A two-helix minibinder against a TIGR03809 family protein

The target was a TIGR03809 family protein from Pseudolabrys taiwanensis, possibly a single domain of it: MVTDPFMAAFSRFSIEASARQWHALAERRVAAYLDMYRSGRWRHYYASQEEFAARMLDVIKVAKAFQQISGGPAPVLPDIQDVFREAA

The starting binder had 90 residues: SESEEEELEEFLKKAQEEFEFHDKLEAEIEEKAREAEEAAAATGDPAAVRAVREAGERARDEQIMKEHRFEELGLDEFEYFLEEYIERPQ

Structure prediction before any mutation:
Amino acid sequence: MVTDPFMAAFSRFSIEASARQWHALAERRVAAYLDMYRSGRWRHYYASQEEFAARMLDVIKVAKAFQQISGGPAPVLPDIQDVFREAA
Amino acid sequence: SESEEEELEEFLKKAQEEFEFHDKLEAEIEEKAREAEEAAAATGDPAAVRAVREAGERARDEQIMKEHRFEELGLDEFEYFLEEYIERPQ
């Protein structure tokens, strides 16, 4: 456990800076999953829309988690039900 | 403590290396797909271009799905270190 106020502040800044990079990567992954869905290619990889949706939800949750750690802007994330409603 | 500082430094180094690996791999896959499509286009056969394009799209998808394991690779560790270092002046 870190008890030195200076080391704690430096450590927090370092963690947040790293998390910003990972947040950006996670956003790209959300976009990639959206592209798989909208193109129809997801059907080659997943047996059901339910399986694909569960995976995409996990990716969205990860992006939200990194956004919260990094303090960056909220991810541009679709409502899953809206995504699948549009495909119907 | 000094041991905890060493753990954090090693974690941040690994996190940076993993980020750079993913970023570089995405770029390499895109470059290979572009090169393959250009080569197919040079043959003048539209079916060859389509086949190569579809193969490139599949390669990108497969790599992305493989790398989806953010929660398995690092998110829990980010949250662990955040709790250790941002627990709390309150």
């Amino acid at each position: 456990m870190v008890t030195d106020p200076f080391m704690a502040a430096f450590s927090r800044f370092s963690i947040e800076a790293s998390a910003r990079q990972w947040h950006a990567l996670a956003e790209r992954r959300v976009a990639a999953y959206l592209d798989m869905y909208r193109s129809g290619r997801w059907r080659h990889y997943y047996a059901s829309q339910e399986e694909f949706a569960a995976r995409m939800l996990d990716v969205i949750k990860v992006a939200k988690a990194f956004q919260q750690i990094s303090g960056g802007p909220a991810p541009v994330l679709p409502d899953i039900q809206d995504v699948f409603r549009e495909a119907a | 403590s000094e041991s905890e500082e060493e753990e954090l430094e090693e974690f941040l180094k690994k996190a940076q290396e993993e980020f750079e690996f993913h970023d570089k791999l995405e770029a390499e896959i895109e470059e290979k797909a572009r090169e393959a499509e250009e080569a197919a286009a040079a043959t003048g056969d539209p079916a060859a271009v389509r086949a190569v394009r579809e193969a490139g799209e599949r390669a990108r998808d497969e790599q992305i799905m493989k790398e989806h394991r953010f929660e398995e690779l690092g998110l829990d560790e980010f949250e662990y270190f955040l709790e250790e270092y941002i627990e709390r002046p309150q």

The site was largely helical. It ran from the target's Ser11 and Ile15 past Trp22, Leu25, Arg28 and Arg29 to Met36, Arg41 and Tyr45, with Val59, Val62 and Phe66 alongside. All structures and effects were computed by comparing predicted complexes, and none was measured. Each mutant was built on the running best. Below, mutated residues belong to the binder and their contact partners to the target.

The first mutant changed histidine 68 to phenylalanine and phenylalanine 70 to glutamate. His68 had hydrogen-bonded to Arg55 and touched Asp58 and Val59, while Phe70 grazed Trp22. According to the structural model, binding was essentially unaffected, and the starting design was kept. Phe68 lost the hydrogen bond but reached Val62, perhaps an even trade, and Glu70 found no steady partner.

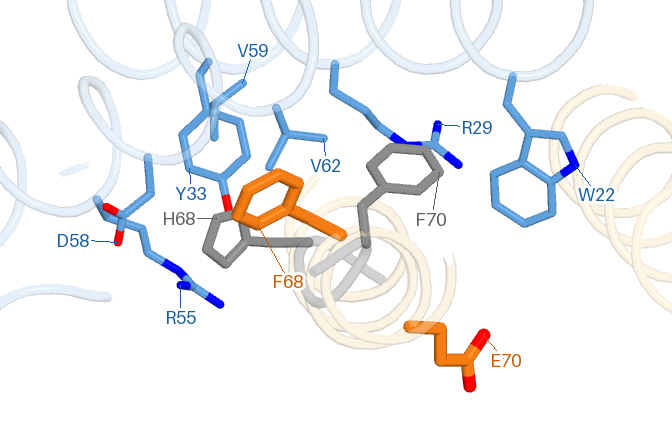
Histidine 68 to phenylalanine and phenylalanine 70 to glutamate (old side chains gray, new orange), with target residues including Trp22, Arg55 and Val62 in blue. Here and below, any dashes link polar atoms that lie close in one sampled model; a bond that most other predictions lack is treated as absent in the text.

Next came glutamate 4 to isoleucine and phenylalanine 78 to isoleucine. Glu4 had hydrogen-bonded to the Met1 backbone, and Phe78 lay among Ser18, Ala19, Trp22 and Phe66. In silico, the pair lowered affinity sharply. The binder shifted, leaving Ile4 unpartnered and Ile78 against Val62. Isoleucine may have been too small to replace a ring in that aromatic hollow.

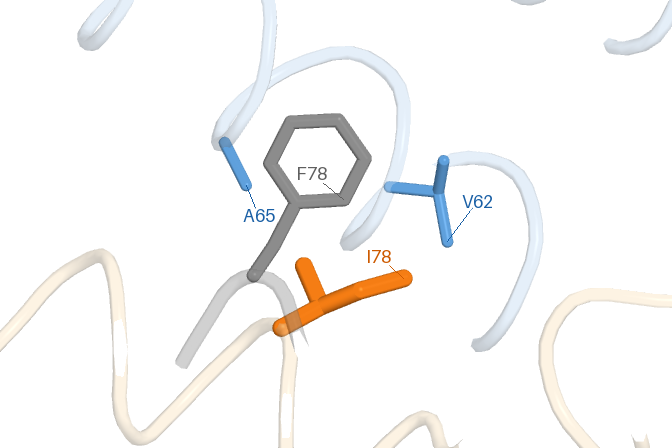
Phenylalanine 78 to isoleucine near target Val62 and Ala65, with the old binder laid onto the new pose.

Phenylalanine 19 to lysine was combined with glutamate 67 to methionine. Phe19 had rested on Gln21 and Leu25, and Glu67 formed a salt bridge with Arg29. With both mutations, predicted engagement was enhanced, and this mutant became the running best. Lys19 kept the ring's partners, while Met67 lay against Leu25 and Arg29. Added nonpolar contact may have outweighed the lost salt bridge, though neither mutation could be credited alone.

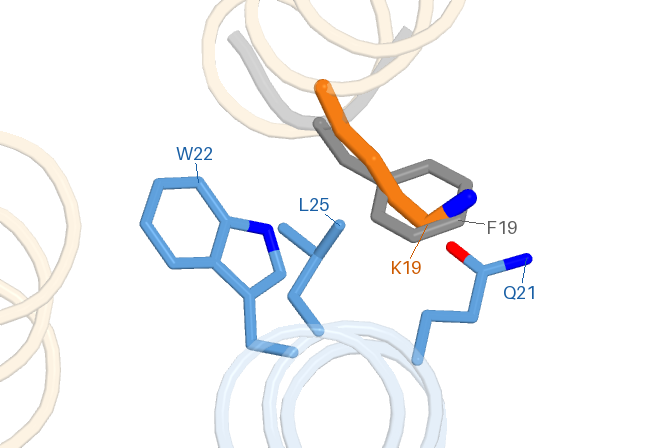
Phenylalanine 19 to lysine beside target Gln21, Trp22 and Leu25.

Histidine 68 to phenylalanine was then paired with arginine 88 to leucine. His68 now touched Asp58 and Val59, and Arg88, in a loop, had no steady partner. This sequence was predicted to bind far more loosely. The pose shifted, carrying Phe68 to Trp22, Leu25 and Arg29, while Leu88 brushed Gln68. The ring may have favored a competing nonpolar patch.

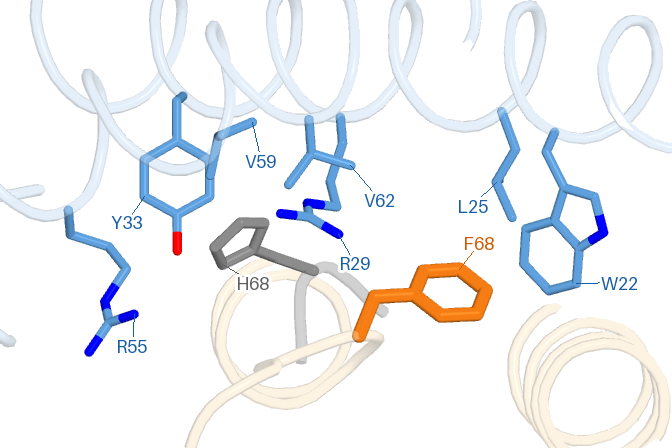
Histidine 68 to phenylalanine amid target Trp22, Leu25, Arg29 and Val59.

Another mutant carried lysine 19 to histidine and aspartate 61 to leucine. Lys19 had touched Gln21 and Leu25. Asp61 lay against Met36, salt-bridged to Arg41 and hydrogen-bonded to Tyr45. In the model, the pair seemed to hurt binding badly, and no reliable placement emerged. Leucine could make neither polar bond, a plausible cause, though His19 may have contributed.

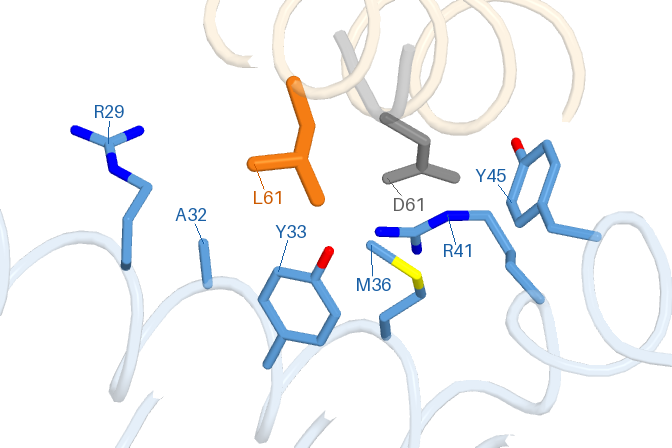
Aspartate 61 to leucine near target Met36, Arg41 and Tyr45, with the mutant laid onto the earlier pose.

Leucine 12 to threonine came with glutamate 57 to phenylalanine. The old side chains had touched Ser14 and Arg41, respectively. With these in place, the binder was predicted to fall far below the running best. Thr12 only skimmed Ser14 and Ser18, suggesting poorer packing, and Phe57 still met Arg41 but without a complementary charge.

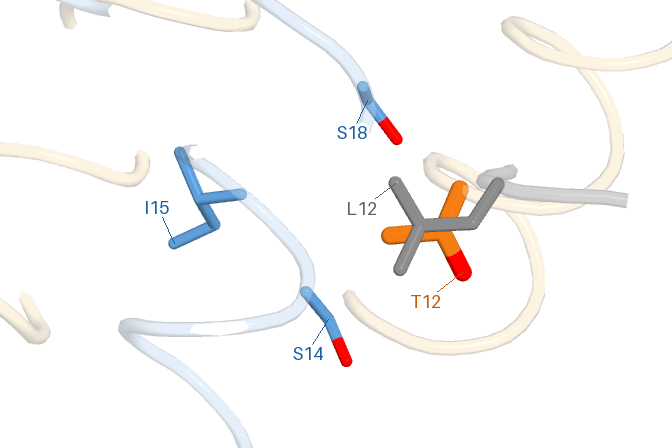
Leucine 12 to threonine beside target Ser14, Ile15 and Ser18.

Glutamine 16 to glutamate accompanied histidine 68 to phenylalanine. Gln16 had grazed Gln21, and His68 sat on Asp58 and Val59. According to the structural model, binding decreased steeply. Glu16 had no steady contact, and in a shifted pose Phe68 moved to Trp22, Leu25, Ala26 and Arg29. The binder's Glu71 lost Leu25 and Arg29, apparently displaced.

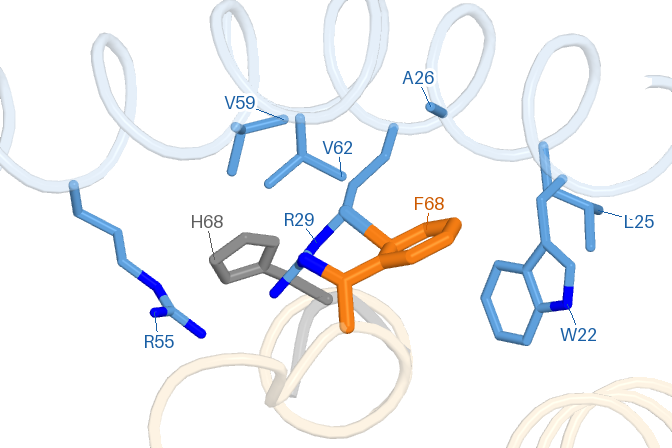
Histidine 68 to phenylalanine with target Trp22, Leu25, Ala26 and Arg29.

Leucine 12 to alanine and glutamine 16 to leucine altered adjacent turns of the first helix, which had touched Ser14 and, faintly, Gln21. In silico, affinity dropped greatly. Ala12 made a backbone hydrogen bond to Ser18, and Leu16 rested on Gln21. The binder's Lys19 left Leu25 and approached Arg28, so repulsion may have compounded the loss of bulk at position 12.

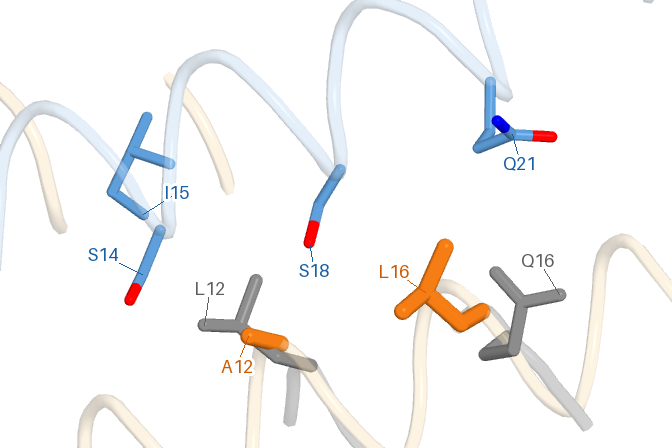
Leucine 12 to alanine and glutamine 16 to leucine along target Ser14, Ile15, Ser18 and Gln21.

Glutamate 26 to arginine was joined by leucine 82 to aspartate. Glu26 had bridged Arg28 and Arg29, and Leu82 lightly touched Ile15 and Ile69. On taking both, the binder's modelled engagement was impaired. The pose shifted, with Arg26 near the like-charged Arg28 and Asp82 grazing Gln68. Both new charges probably suited their original sites poorly.

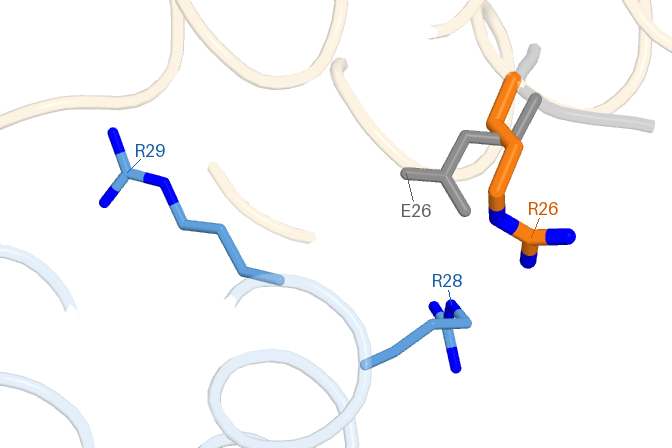
Glutamate 26 to arginine near target Arg28 and Arg29.

Methionine 67 to glutamate, a reversion, was tried with histidine 68 to phenylalanine. Met67 had covered Leu25 and Arg29, and His68 touched Asp58 and Val59. The sequence was predicted to bind more loosely. Glu67 regained the Arg29 salt bridge but lacked the Leu25 contact, while Phe68 stayed by Val59 and Val62. That ring position had been tolerated earlier, which hinted that losing methionine was the cost.

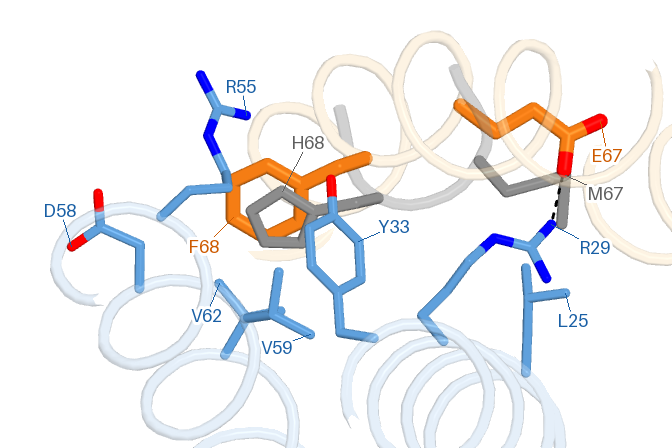
Methionine 67 to glutamate and histidine 68 to phenylalanine with target Leu25, Arg29, Val59 and Val62.

The next pair was lysine 19 to methionine and leucine 75 to aspartate. Lys19 had lain on Gln21 and Leu25, and Leu75 on Val62, Ala65 and Phe66. These seemed very harmful to predicted binding. The binder shifted, Met19 added Trp22, and Asp75 formed a salt bridge with Lys61. A carboxylate was probably unwelcome on the nonpolar surface that leucine had covered.

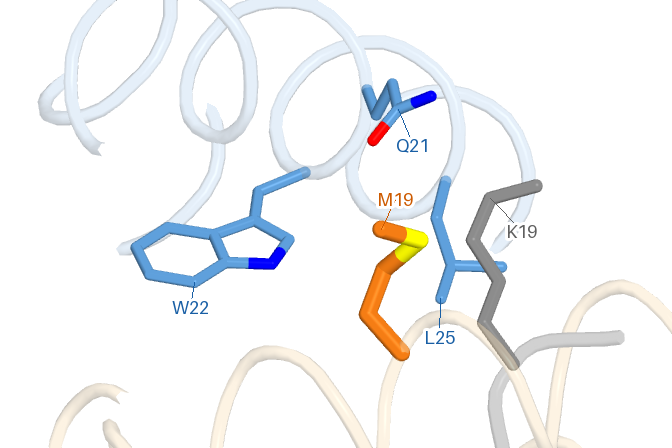
Lysine 19 to methionine beside target Gln21, Trp22 and Leu25.

Phenylalanine 70 to tryptophan went with glutamate 72 to aspartate. Phe70 had leaned on Trp22, and Glu72 paired with Arg55 while lying near the like-charged Asp58. So altered, the binder underperformed the running best in the model. Neither new residue held a steady contact. Aspartate may have been too short, and tryptophan too bulky.

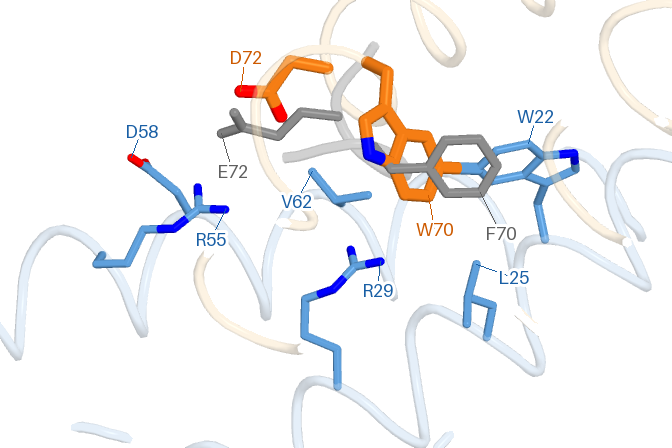
Phenylalanine 70 to tryptophan and glutamate 72 to aspartate with target Trp22, Arg55 and Asp58.

Serine 1 to threonine was combined with aspartate 61 to glutamate. Ser1 had brushed Met1, and Asp61 engaged Met36, Arg41 and Tyr45. According to the structural model, binding decreased greatly. Yet Thr1 still brushed Met1, and Glu61 kept both the salt bridge and the hydrogen bond. The contacts did not explain the loss.

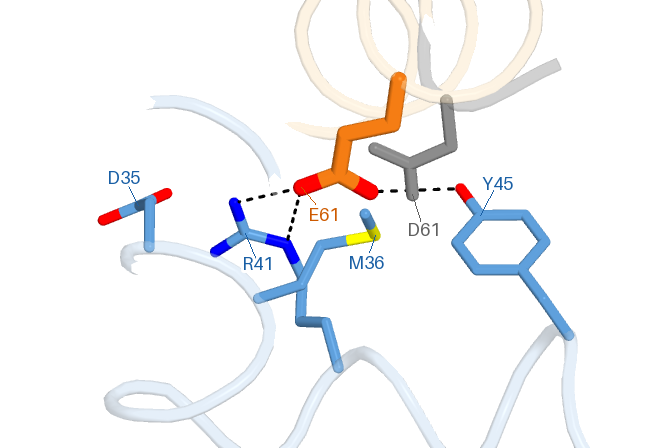
Aspartate 61 to glutamate among target Met36, Arg41 and Tyr45.

Leucine 12 to methionine and aspartate 61 to tyrosine changed the residue on Ser14 and the one bonded to Arg41 and Tyr45. In silico, affinity fell drastically, and the binder could not be placed with confidence. Taken with the leucine and glutamate mutants, this suggested that position 61 needed both a negative charge and a short side chain, although it was never changed alone.

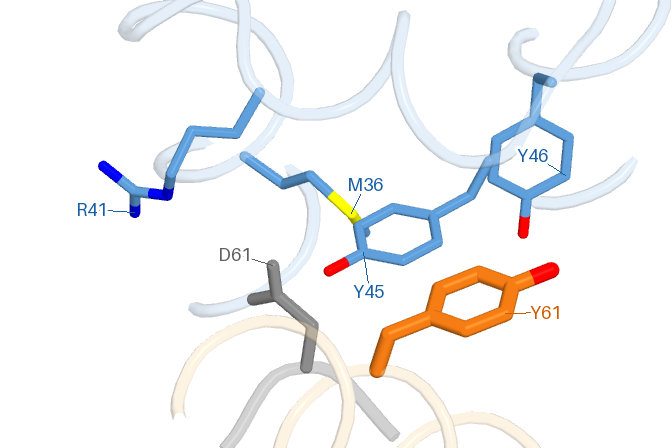
Aspartate 61 to tyrosine with target Met36, Arg41, Tyr45 and Tyr46.

Histidine 22 to methionine was paired with glycine 74 to threonine. His22 had no steady contact in the running best, and Gly74 lay just within reach of Trp22 and Phe66. With both, predicted engagement was enhanced, and the mutant became the running best. Met22 settled on the target's Trp22 and Leu25, and Thr74 also met Trp22, as did the binder's Glu18 and Glu71. Together the mutations probably enclosed the indole ring more fully.

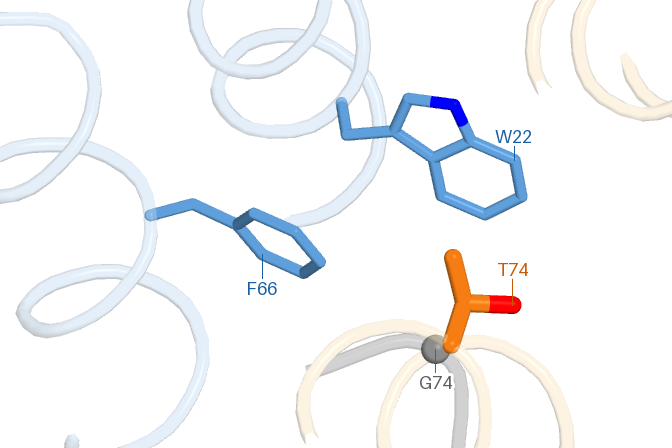
Glycine 74 to threonine beside target Trp22 and Phe66.

Arginine 58 to lysine came with histidine 68 to phenylalanine. Arg58 had lain on His44 and Tyr45, and His68 on Arg55, Asp58, Val59 and Val62. The sequence was predicted to bind much more loosely. Lys58 only grazed Tyr45, and in a shifted pose Phe68 moved to the patch around Trp22. The binder's Met22 lost its contacts there, suggesting competition for that surface.

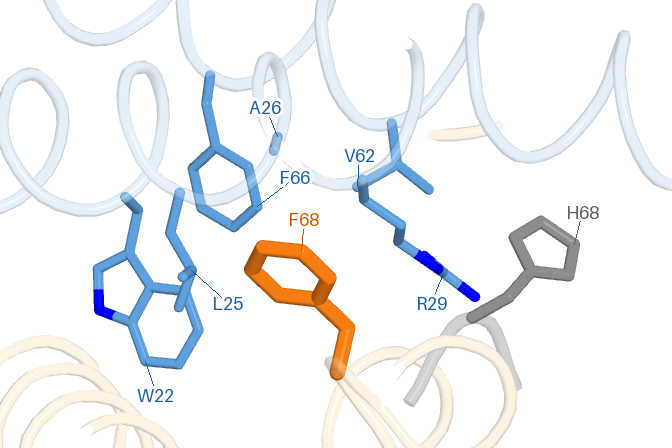
Histidine 68 to phenylalanine near target Trp22, Leu25, Arg29 and Phe66, with the old binder laid onto the new pose.

Isoleucine 64 to serine was also tried with histidine 68 to phenylalanine. Ile64 had packed against Ala32, Tyr33 and Met36, and His68 against the stretch from Arg55 to Val62. The pair seemed not to matter for modelled binding, and was not carried forward. Ser64 made only faint contacts, while Phe68 kept histidine's partners and added Arg29, possibly compensating.

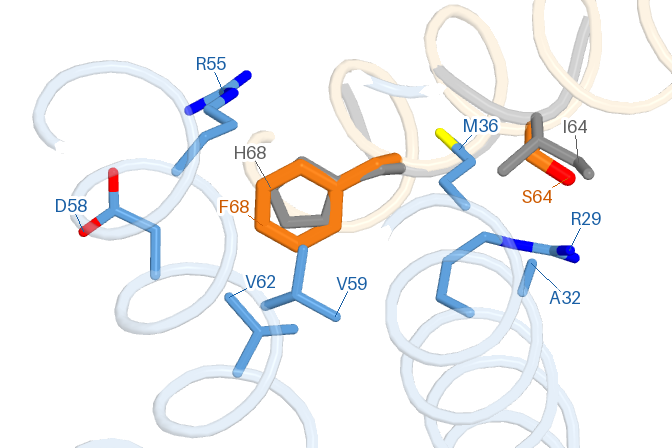
Isoleucine 64 to serine and histidine 68 to phenylalanine with target Ala32, Met36, Arg55 and Val62.

Glutamate 4 to tyrosine accompanied histidine 68 to phenylalanine. Glu4 by now had no steady partner, and His68 occupied the same stretch. With these in place, the binder was predicted to trail the running best by a wide margin. Tyr4 made no lasting contact, while Phe68 moved to Trp22 and Arg29 and the binder's Met22 lost Leu25. Why so distant a mutation should accompany that move was unclear.

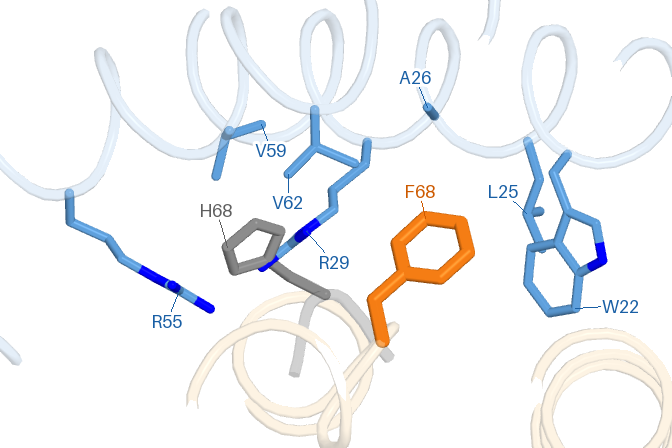
Histidine 68 to phenylalanine amid target Trp22, Arg29, Val59 and Val62.

Aspartate 23 to leucine was combined with valine 52 to alanine. Asp23 had formed a salt bridge with Arg28, and Val52 had no steady contact. According to the structural model, binding was about unchanged, and the running best stood. Ala52 remained unpartnered, while Leu23 lay on Leu25, perhaps making up for the lost salt bridge.

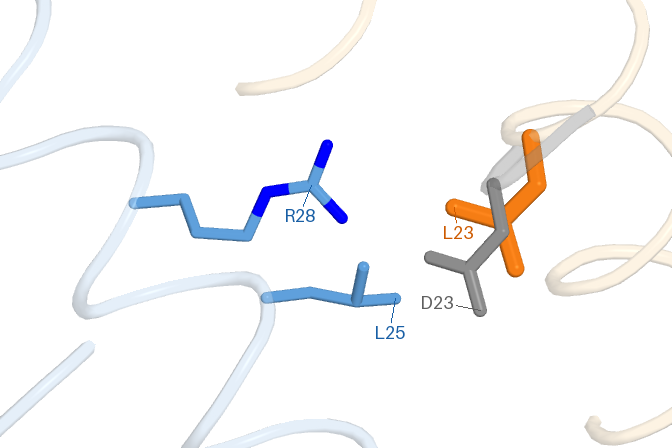
Aspartate 23 to leucine beside target Leu25 and Arg28.

The best design overall carried phenylalanine 19 to lysine, histidine 22 to methionine, glutamate 67 to methionine and glycine 74 to threonine. It was predicted to bind better than the start, with a confidently modelled interface: SESEEEELEEFLKKAQEEKEFMDKLEAEIEEKAREAEEAAAATGDPAAVRAVREAGERARDEQIMKMHRFEELTLDEFEYFLEEYIERPQ

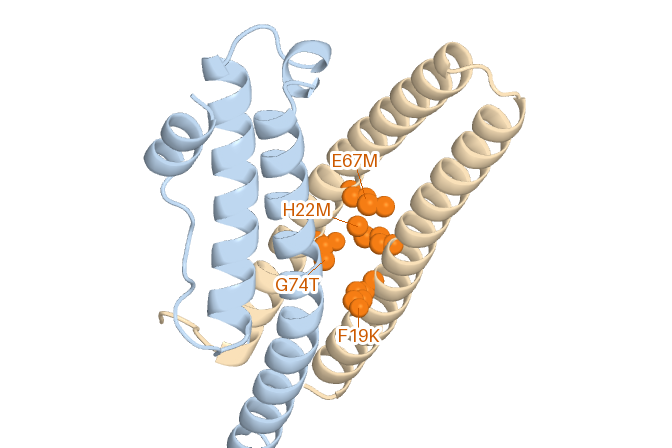
The whole final complex, with the target pale blue, the binder pale orange and side chains that differ from the start as orange spheres.

Because mutations came in pairs, preferences at single positions remained inferences. The predictions favored close packing around the target's Trp22 and Leu25, supplied by the binder's Lys19, Met22 and Thr74, with Met67 against neighboring Arg29. They also favored an aromatic ring at binder position 78 and leucines at 12, 75 and 82, where smaller or charged replacements fared poorly.

Among polar contacts, the predictions favored a short aspartate at binder position 61, facing the target's Arg41 and Tyr45, and a glutamate at 26, facing Arg28 and Arg29. Positions 23 and 64 appeared more tolerant. Histidine was the safer choice at 68, since phenylalanine never improved predicted binding and accompanied large losses whenever it strayed toward Trp22. The models also argued against positive charge facing Arg28 and against carboxylates on the nonpolar surface around Val62 and Phe66.